Engineer: The target is a PilN domain-containing protein from Thermoclostridium stercorarium, possibly just one domain of it. The starting design is a 64-residue minibinder.

Target: MKKKLSDEKYNEVRAVKAQLASITGKVSSKKAIINAIETQNVPASQILLTVQNALPSGCFLNSVNYNGKSVTIKGIAESSFIAVDYMANLGRLKIFDTVNYSLSIEESQSDVEFTLNYTLKSQGGAN

Starting binder: PRIEIDFRITDRRLEIRVIFDEDTSPAAIRLALATVRYVVRRVPSDYDIEIYLNGELVARARRN

This is the structural model for those sequences.
């Protein structure tokens, strides 16, 4: 009798703990982004969101490649000035050490192709 | 004809390289240079800036 009641009580405690852990995990997702950047183990989904959120109007991505340290972004902008605005937006994030940005302007086209290469900032070590 | 504009930023240093051939129209060159001026206006004033046209250094700006 009492053993069976104790087992049911344990199950309810486990369920409540699981619910609390789920809620805590959802609330702390913002902190997880910051910690991941600080440890250099930034998930690819966080990089993609960051890169997409920096897009100005009239700027479109063709691809984003991320290997844990470097980000390569390729896309098209409706003008070279819009492409520069994108470069500036990413620079304001202060998460990159090296920026290589290439614009290709074709006289017969109004659109500008761009390629952007970043290296994520290292945490600790040489500093 | 195609114009390539490459930017490299490291440790508050900006290198700008513009590459075009002799077939490139003056209008396209002016657009490339206008783009370069737009970048220079937006970079913080404490940056060292070097501008190359077809591999030749044509301008340098130093902070402080």

Where do they meet?

Analyst: The binder's first strand pairs with a target strand running from Val99 to Ile105, while its helix lies against the target helix bearing Phe81, Val84 and Met87. All structures and binding effects here are computed, and none is measured.

Engineer: What does Glu22Pro do in the binder?

Analyst: Glu22 sits in a loop with no lasting target contact. The design ranks level with the start, which remains the incumbent. Proline makes no contact either.

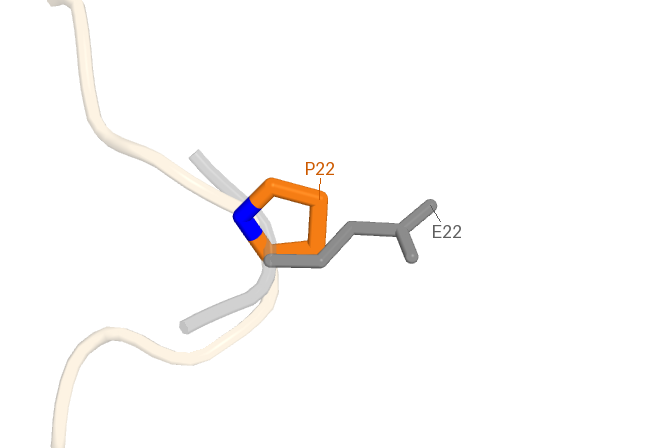
Glu22Pro, with no target residue nearby; close-ups show old side chains in gray, new ones in orange and target residues in blue. In every panel, a dashed line is a polar contact in that particular model; the discussion ignores those that don't recur across predictions.

Engineer: And Ile3Phe with Asp6Asn?

Analyst: In the first strand, Ile3 pairs with the backbone of target Ile105, and Asp6 hydrogen-bonds to target Ser102. The design ranks far worse and has no reliable pose, so neither replacement can be singled out.

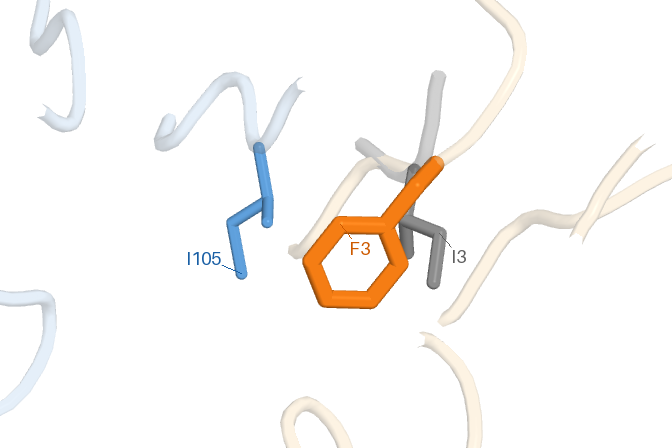
Ile3Phe overlaid on the earlier pose, beside target Ile105.

Engineer: What about Ser45Ala?

Analyst: This loop serine has no steady partner on the target. The predicted effect is neutral, and alanine likewise stays clear.

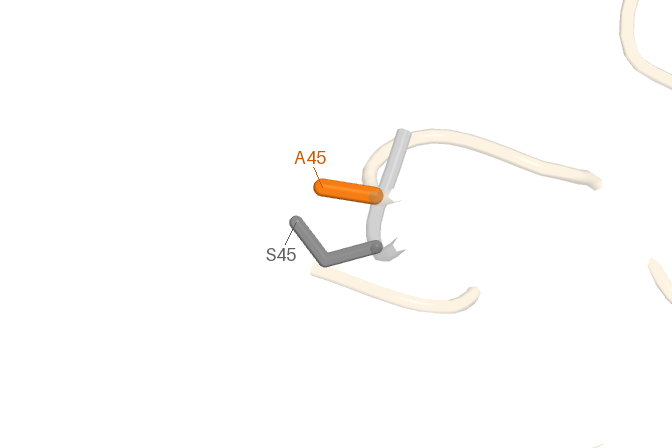
Ser45Ala, with no target residue in range.

Engineer: How do Arg2Glu and Ala28Gln fare?

Analyst: Arg2 hydrogen-bonds to target Ser104 and forms a salt bridge with Glu106; helical Ala28 rests against target Glu107. The pair underperforms in silico. Gln28 keeps its contact, but Glu2 only grazes the target, and binder Ser25 loses its backbone bond to Glu107. Putting a negative charge beside an acidic patch is a plausible cause.

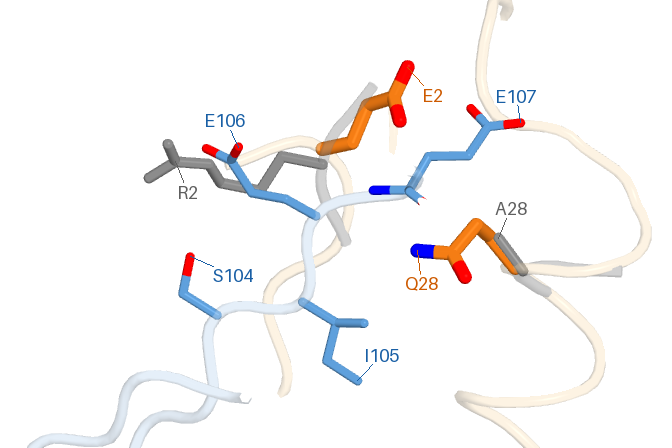
Arg2Glu and Ala28Gln near target Ser104, Glu106 and Glu107.

Engineer: And Ile3Val with Thr24Tyr?

Analyst: Ile3 pairs with target Ile105, while loop residue Thr24 brushes target Glu107. This ranks worse. Val3 keeps the pairing, but the pose shifts: Tyr24 meets target Lys9 and Glu12, and binder Pro1 and Ser25 lose backbone bonds to Glu107. The new contacts apparently fail to compensate.

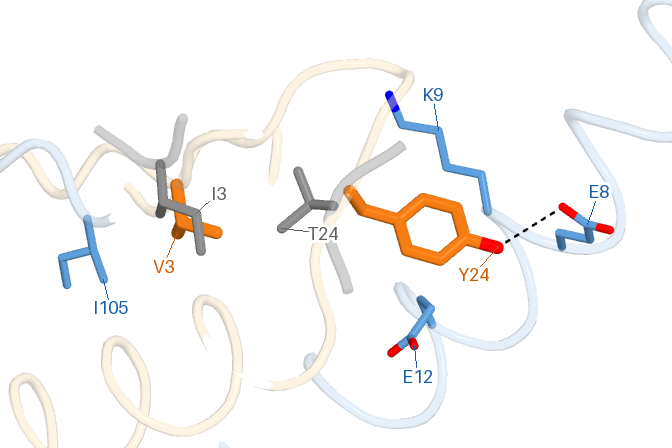
Ile3Val and Thr24Tyr, with the old binder overlaid on the new pose, near target Lys9, Glu12 and Ile105.

Engineer: What of Ile19Tyr with Val39Ala?

Analyst: Ile19, in the second strand, has no regular target contact; helical Val39 touches target Val84 and Met87. The predicted effect is positive, making this the incumbent. Tyr19 stays off the target and Ala39 touches only Val84, yet binder Arg8, Ile9 and Ala34 now reach target Thr98, Met87 and Phe81, respectively. A smaller side chain may let the surfaces settle together, though the two replacements are not separated here.

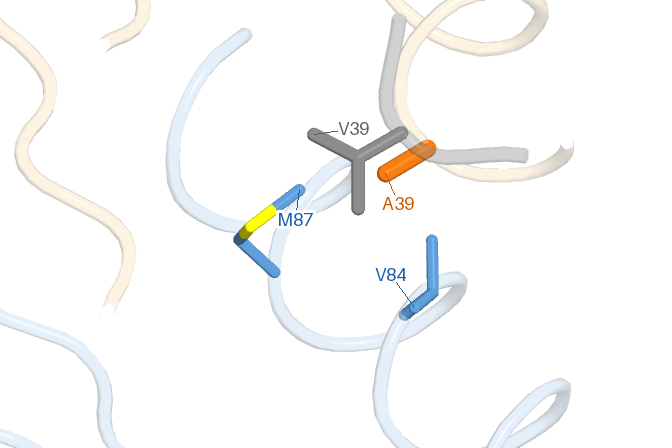
Val39Ala beside target Val84 and Met87.

Engineer: And Asp46Gly?

Analyst: Asp46, in the third strand, makes no steady target contact. The design outperforms the incumbent in silico and takes its place. Glycine makes none either, and binder Pro1 stops packing against target Glu107, so the contacts do not explain the gain.

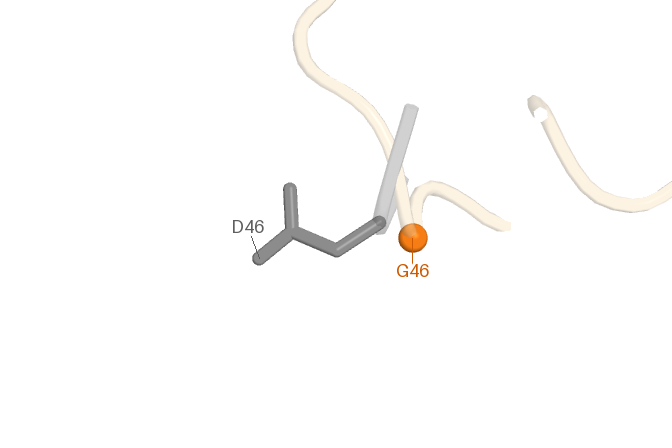
Asp46Gly, with no target residue nearby.

Engineer: Does Val36Ala matter?

Analyst: Val36 is in the helix but outside the interface. The ranking is essentially unchanged, with alanine also out of contact, so the incumbent stays.

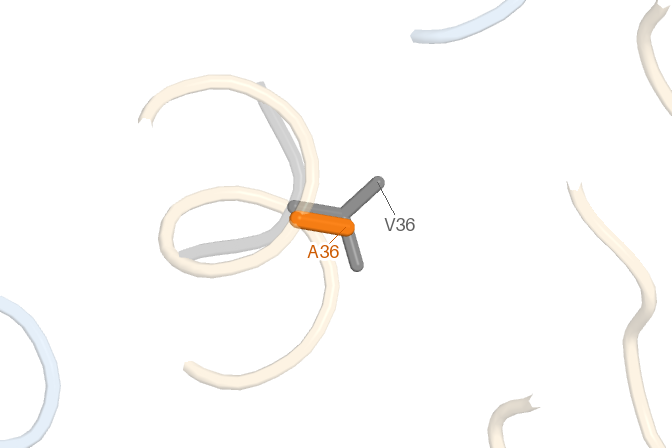
Val36Ala, with the old binder overlaid on the new pose and no target residue nearby.

Engineer: What happens with Ala39Val?

Analyst: Ala39 touches target Val84. Restoring valine ranks worse. It regains target Met87, and binder Pro1 recovers its hold on target Glu107, but binder Arg42 leaves target Ala88. This lone replacement shows that alanine is favored here, perhaps because branched valine crowds the two helices.

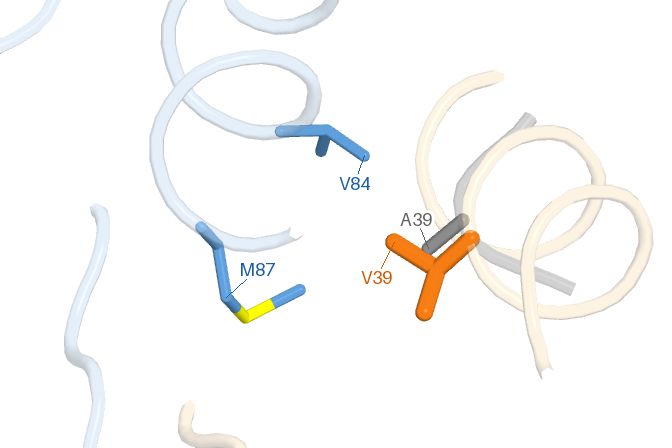
Ala39Val beside target Val84 and Met87.

Engineer: And Glu4Arg with Arg41Glu?

Analyst: Glu4 lies against target Ser104 and hydrogen-bonds to it; helical Arg41 has no steady contact. The predicted effect is negative. Arg4 only skims target Ser102 and Leu103, and Glu41 stays uninvolved. Losing the serine contact may be responsible, although either charge reversal could contribute.

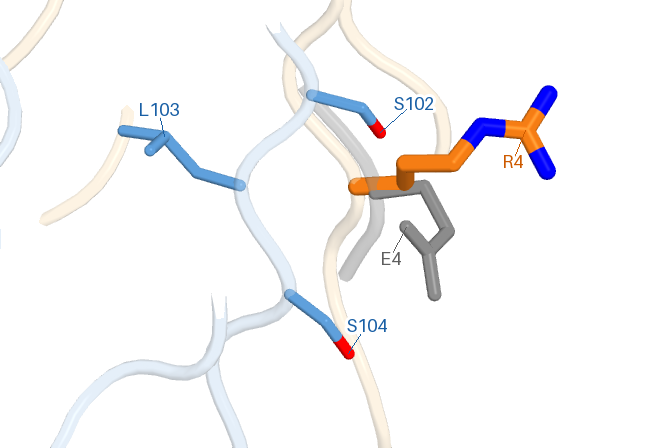
Glu4Arg near target Ser102, Leu103 and Ser104.

Engineer: How about Asp21Ser with Glu50Arg?

Analyst: Neither loop residue Asp21 nor third-strand Glu50 engages the target. The design ranks about the same. Both new residues remain outside the interface, which probably explains the tolerance.

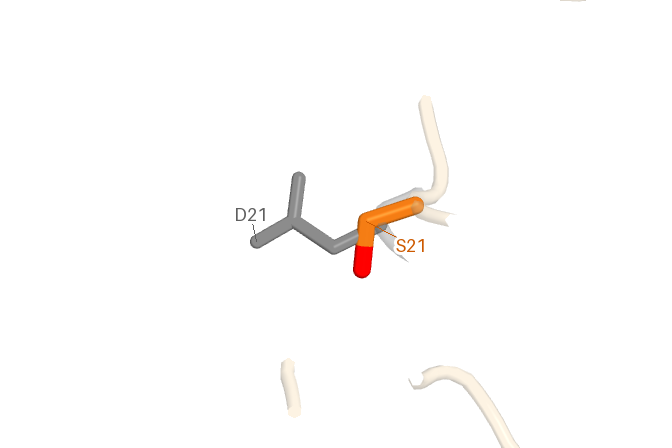
Asp21Ser, with no target residue in range.

Engineer: And Asp11Glu with Val36Ala?

Analyst: Loop residue Asp11, like Val36, lacks a lasting target contact. The pair ties with the incumbent in silico and is not kept. Neither new residue gains a partner, though binder Pro1 returns to target Glu107.

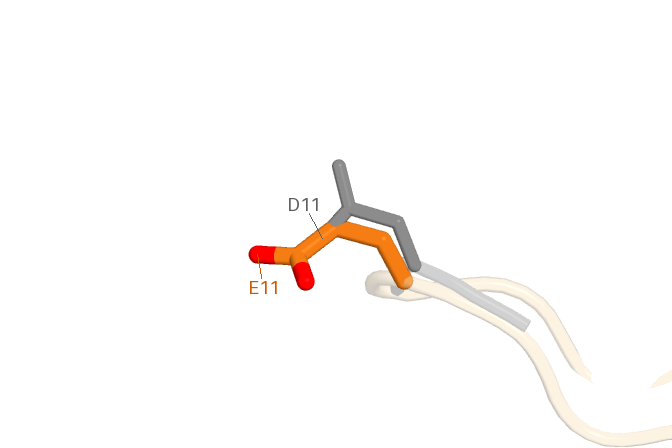
Asp11Glu, with the old binder overlaid on the new pose and no target residue nearby.

Engineer: What do Glu4Asp and Asp6Asn do?

Analyst: Glu4 and Asp6 hydrogen-bond to target Ser104 and Ser102, respectively. The predicted effect is neutral, leaving the incumbent in place. Both bonds survive, although binder Arg2 loses its salt bridge to target Glu106. Similar polar groups seem sufficient opposite these serines.

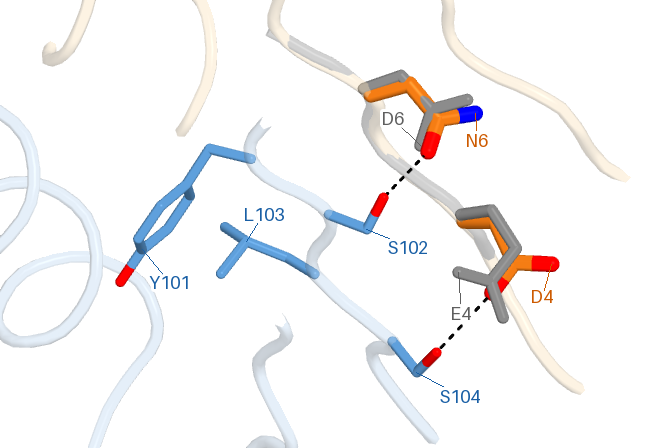
Glu4Asp and Asp6Asn facing target Ser104 and Ser102.

Engineer: And Ile5Glu with Leu31Val?

Analyst: Ile5 pairs with the backbone of target Leu103 and rests on Ile105; helical Leu31 touches target Phe81. The design ranks far worse, with no dependable pose. Burying a charge among hydrophobic residues is a likely cause, but shortening Leu31 may also matter.

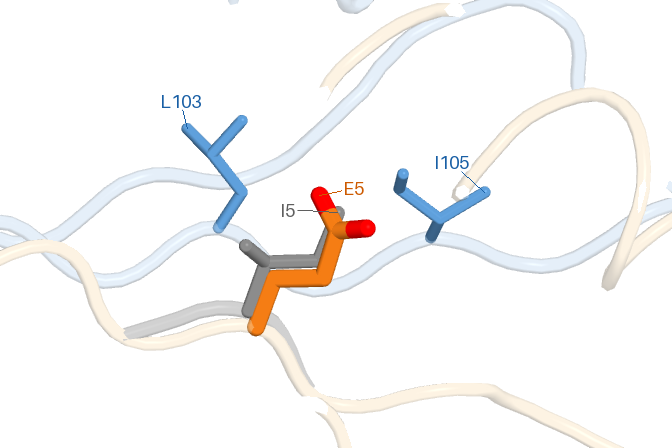
Ile5Glu overlaid on the earlier pose, near target Leu103 and Ile105.

Engineer: What about Pro1Lys with Ile3Phe?

Analyst: Pro1 now only brushes target Ile105 and Glu106, while Ile3 supplies a backbone bond to Ile105. The design ranks better and becomes the incumbent. Lys1 bonds through its backbone to target Glu106 and Glu107. Phe3 keeps the pairing and adds packing against Ile105 and Glu107. Farther away, binder Pro44 and Tyr47 reach target Arg92 and Gly91. Together, the replacements seem to secure the end of the strand.

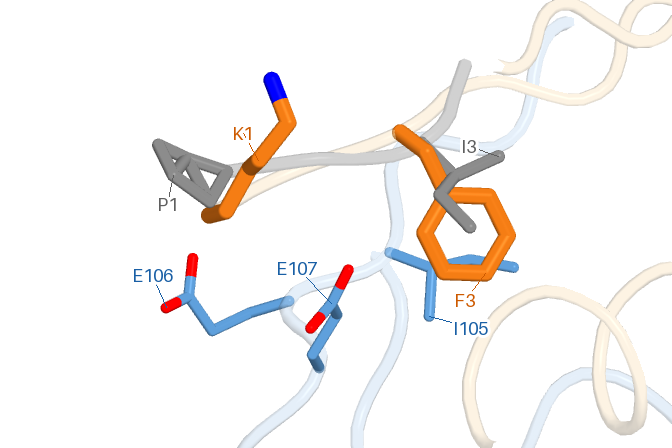
Pro1Lys and Ile3Phe beside target Ile105, Glu106 and Glu107.

Engineer: And Phe3Ile with Glu22Pro?

Analyst: Phe3 lies against target Ile105 and Glu107; Glu22 is off the interface. This underperforms in silico. Ile3 retains only the backbone bond, and binder Ile5 loses its packing on Ile105. Pro22 makes no contact and was neutral earlier, which points toward the missing ring.

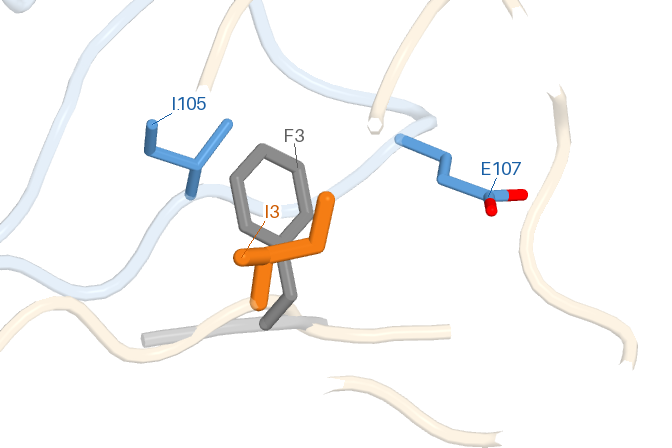
Phe3Ile beside target Ile105 and Glu107.

Engineer: What does Phe3Ile do alone?

Analyst: It removes the same ring from target Ile105 and Glu107, and the predicted effect is negative. Ile3 still pairs, but binder Ile5 again leaves Ile105, and binder Arg2 loses bonds to target Glu113 and the Ser104 backbone. Phenylalanine therefore helps in this setting, probably by supporting its neighbors too. Since Phe3 and Asn6 are each tolerated in other designs, their poor showing together remains unexplained.

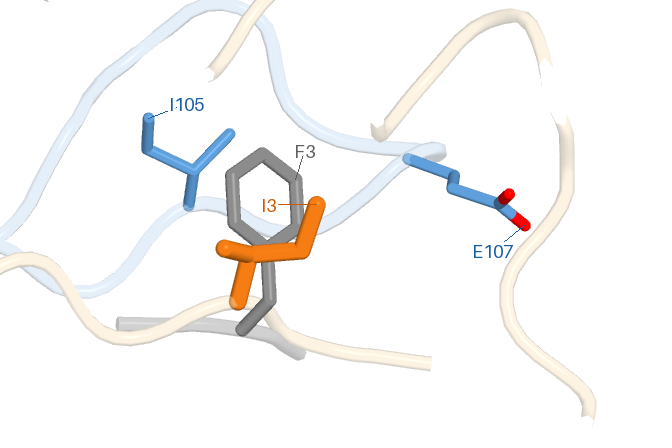
Phe3Ile alone, near target Ile105 and Glu107.

Engineer: And Phe7Glu with Leu14Glu?

Analyst: Phe7 nestles against target Met87, Tyr101 and Leu103 and pairs with the Tyr101 backbone. Leu14, in the second strand, also touches Met87. The design ranks far worse, and no trustworthy pose emerges. Two carboxylates probably suit this hydrophobic patch poorly and may disturb the binder's own core.

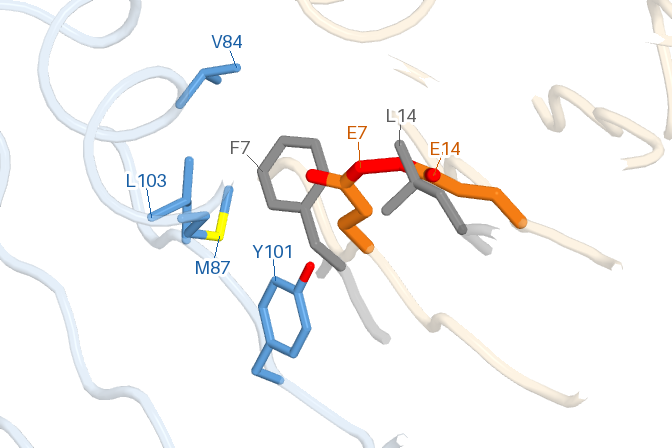
Phe7Glu and Leu14Glu near target Val84, Met87, Tyr101 and Leu103.

Engineer: Which design comes out best overall?

Analyst: The one carrying Pro1Lys, Ile3Phe, Ile19Tyr, Val39Ala and Asp46Gly. It ranks far better than the start, with a confidently predicted interface.

Final binder: KRFEIDFRITDRRLEIRVYFDEDTSPAAIRLALATVRYAVRRVPSGYDIEIYLNGELVARARRN

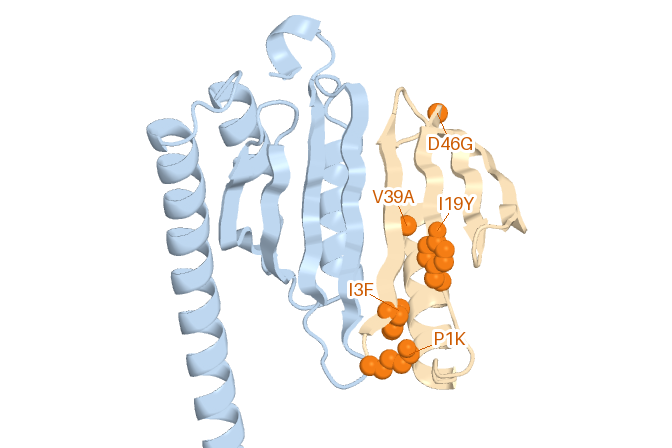
The final complex, with the target pale blue, the binder pale orange and side chains that differ from the start as orange spheres.

Engineer: So what does this target want from a binder?

Analyst: The predictions favor a strand whose positions 1, 3, 5, 7 and 9 pair with the target backbone from Glu107 to Val99. They favor phenylalanine over isoleucine at 3, at least alongside Lys1, and hydrophobic residues at 5, 7 and 14 against target Ile105, Leu103, Tyr101 and Met87. On the strand's polar face, the favored pattern is arginine at 2, near target Glu106 and Glu113, with modest hydrogen-bonding side chains at 4 and 6 opposite the serines.

On the binder's helix, alanine is preferred to valine at 39, against target Val84. Thr35 bonds to target Ser80, Tyr38 covers Phe81 and Val84, and Arg42 pairs with Asp85, though none of these three is varied. The predictions disfavor designs that put acids into the hydrophobic patch or reverse the charge at 2 or 4, with the caveat that those replacements all come in pairs. Positions off the interface are mostly tolerant, although glycine is favored over aspartate at 46 for reasons the contacts do not reveal.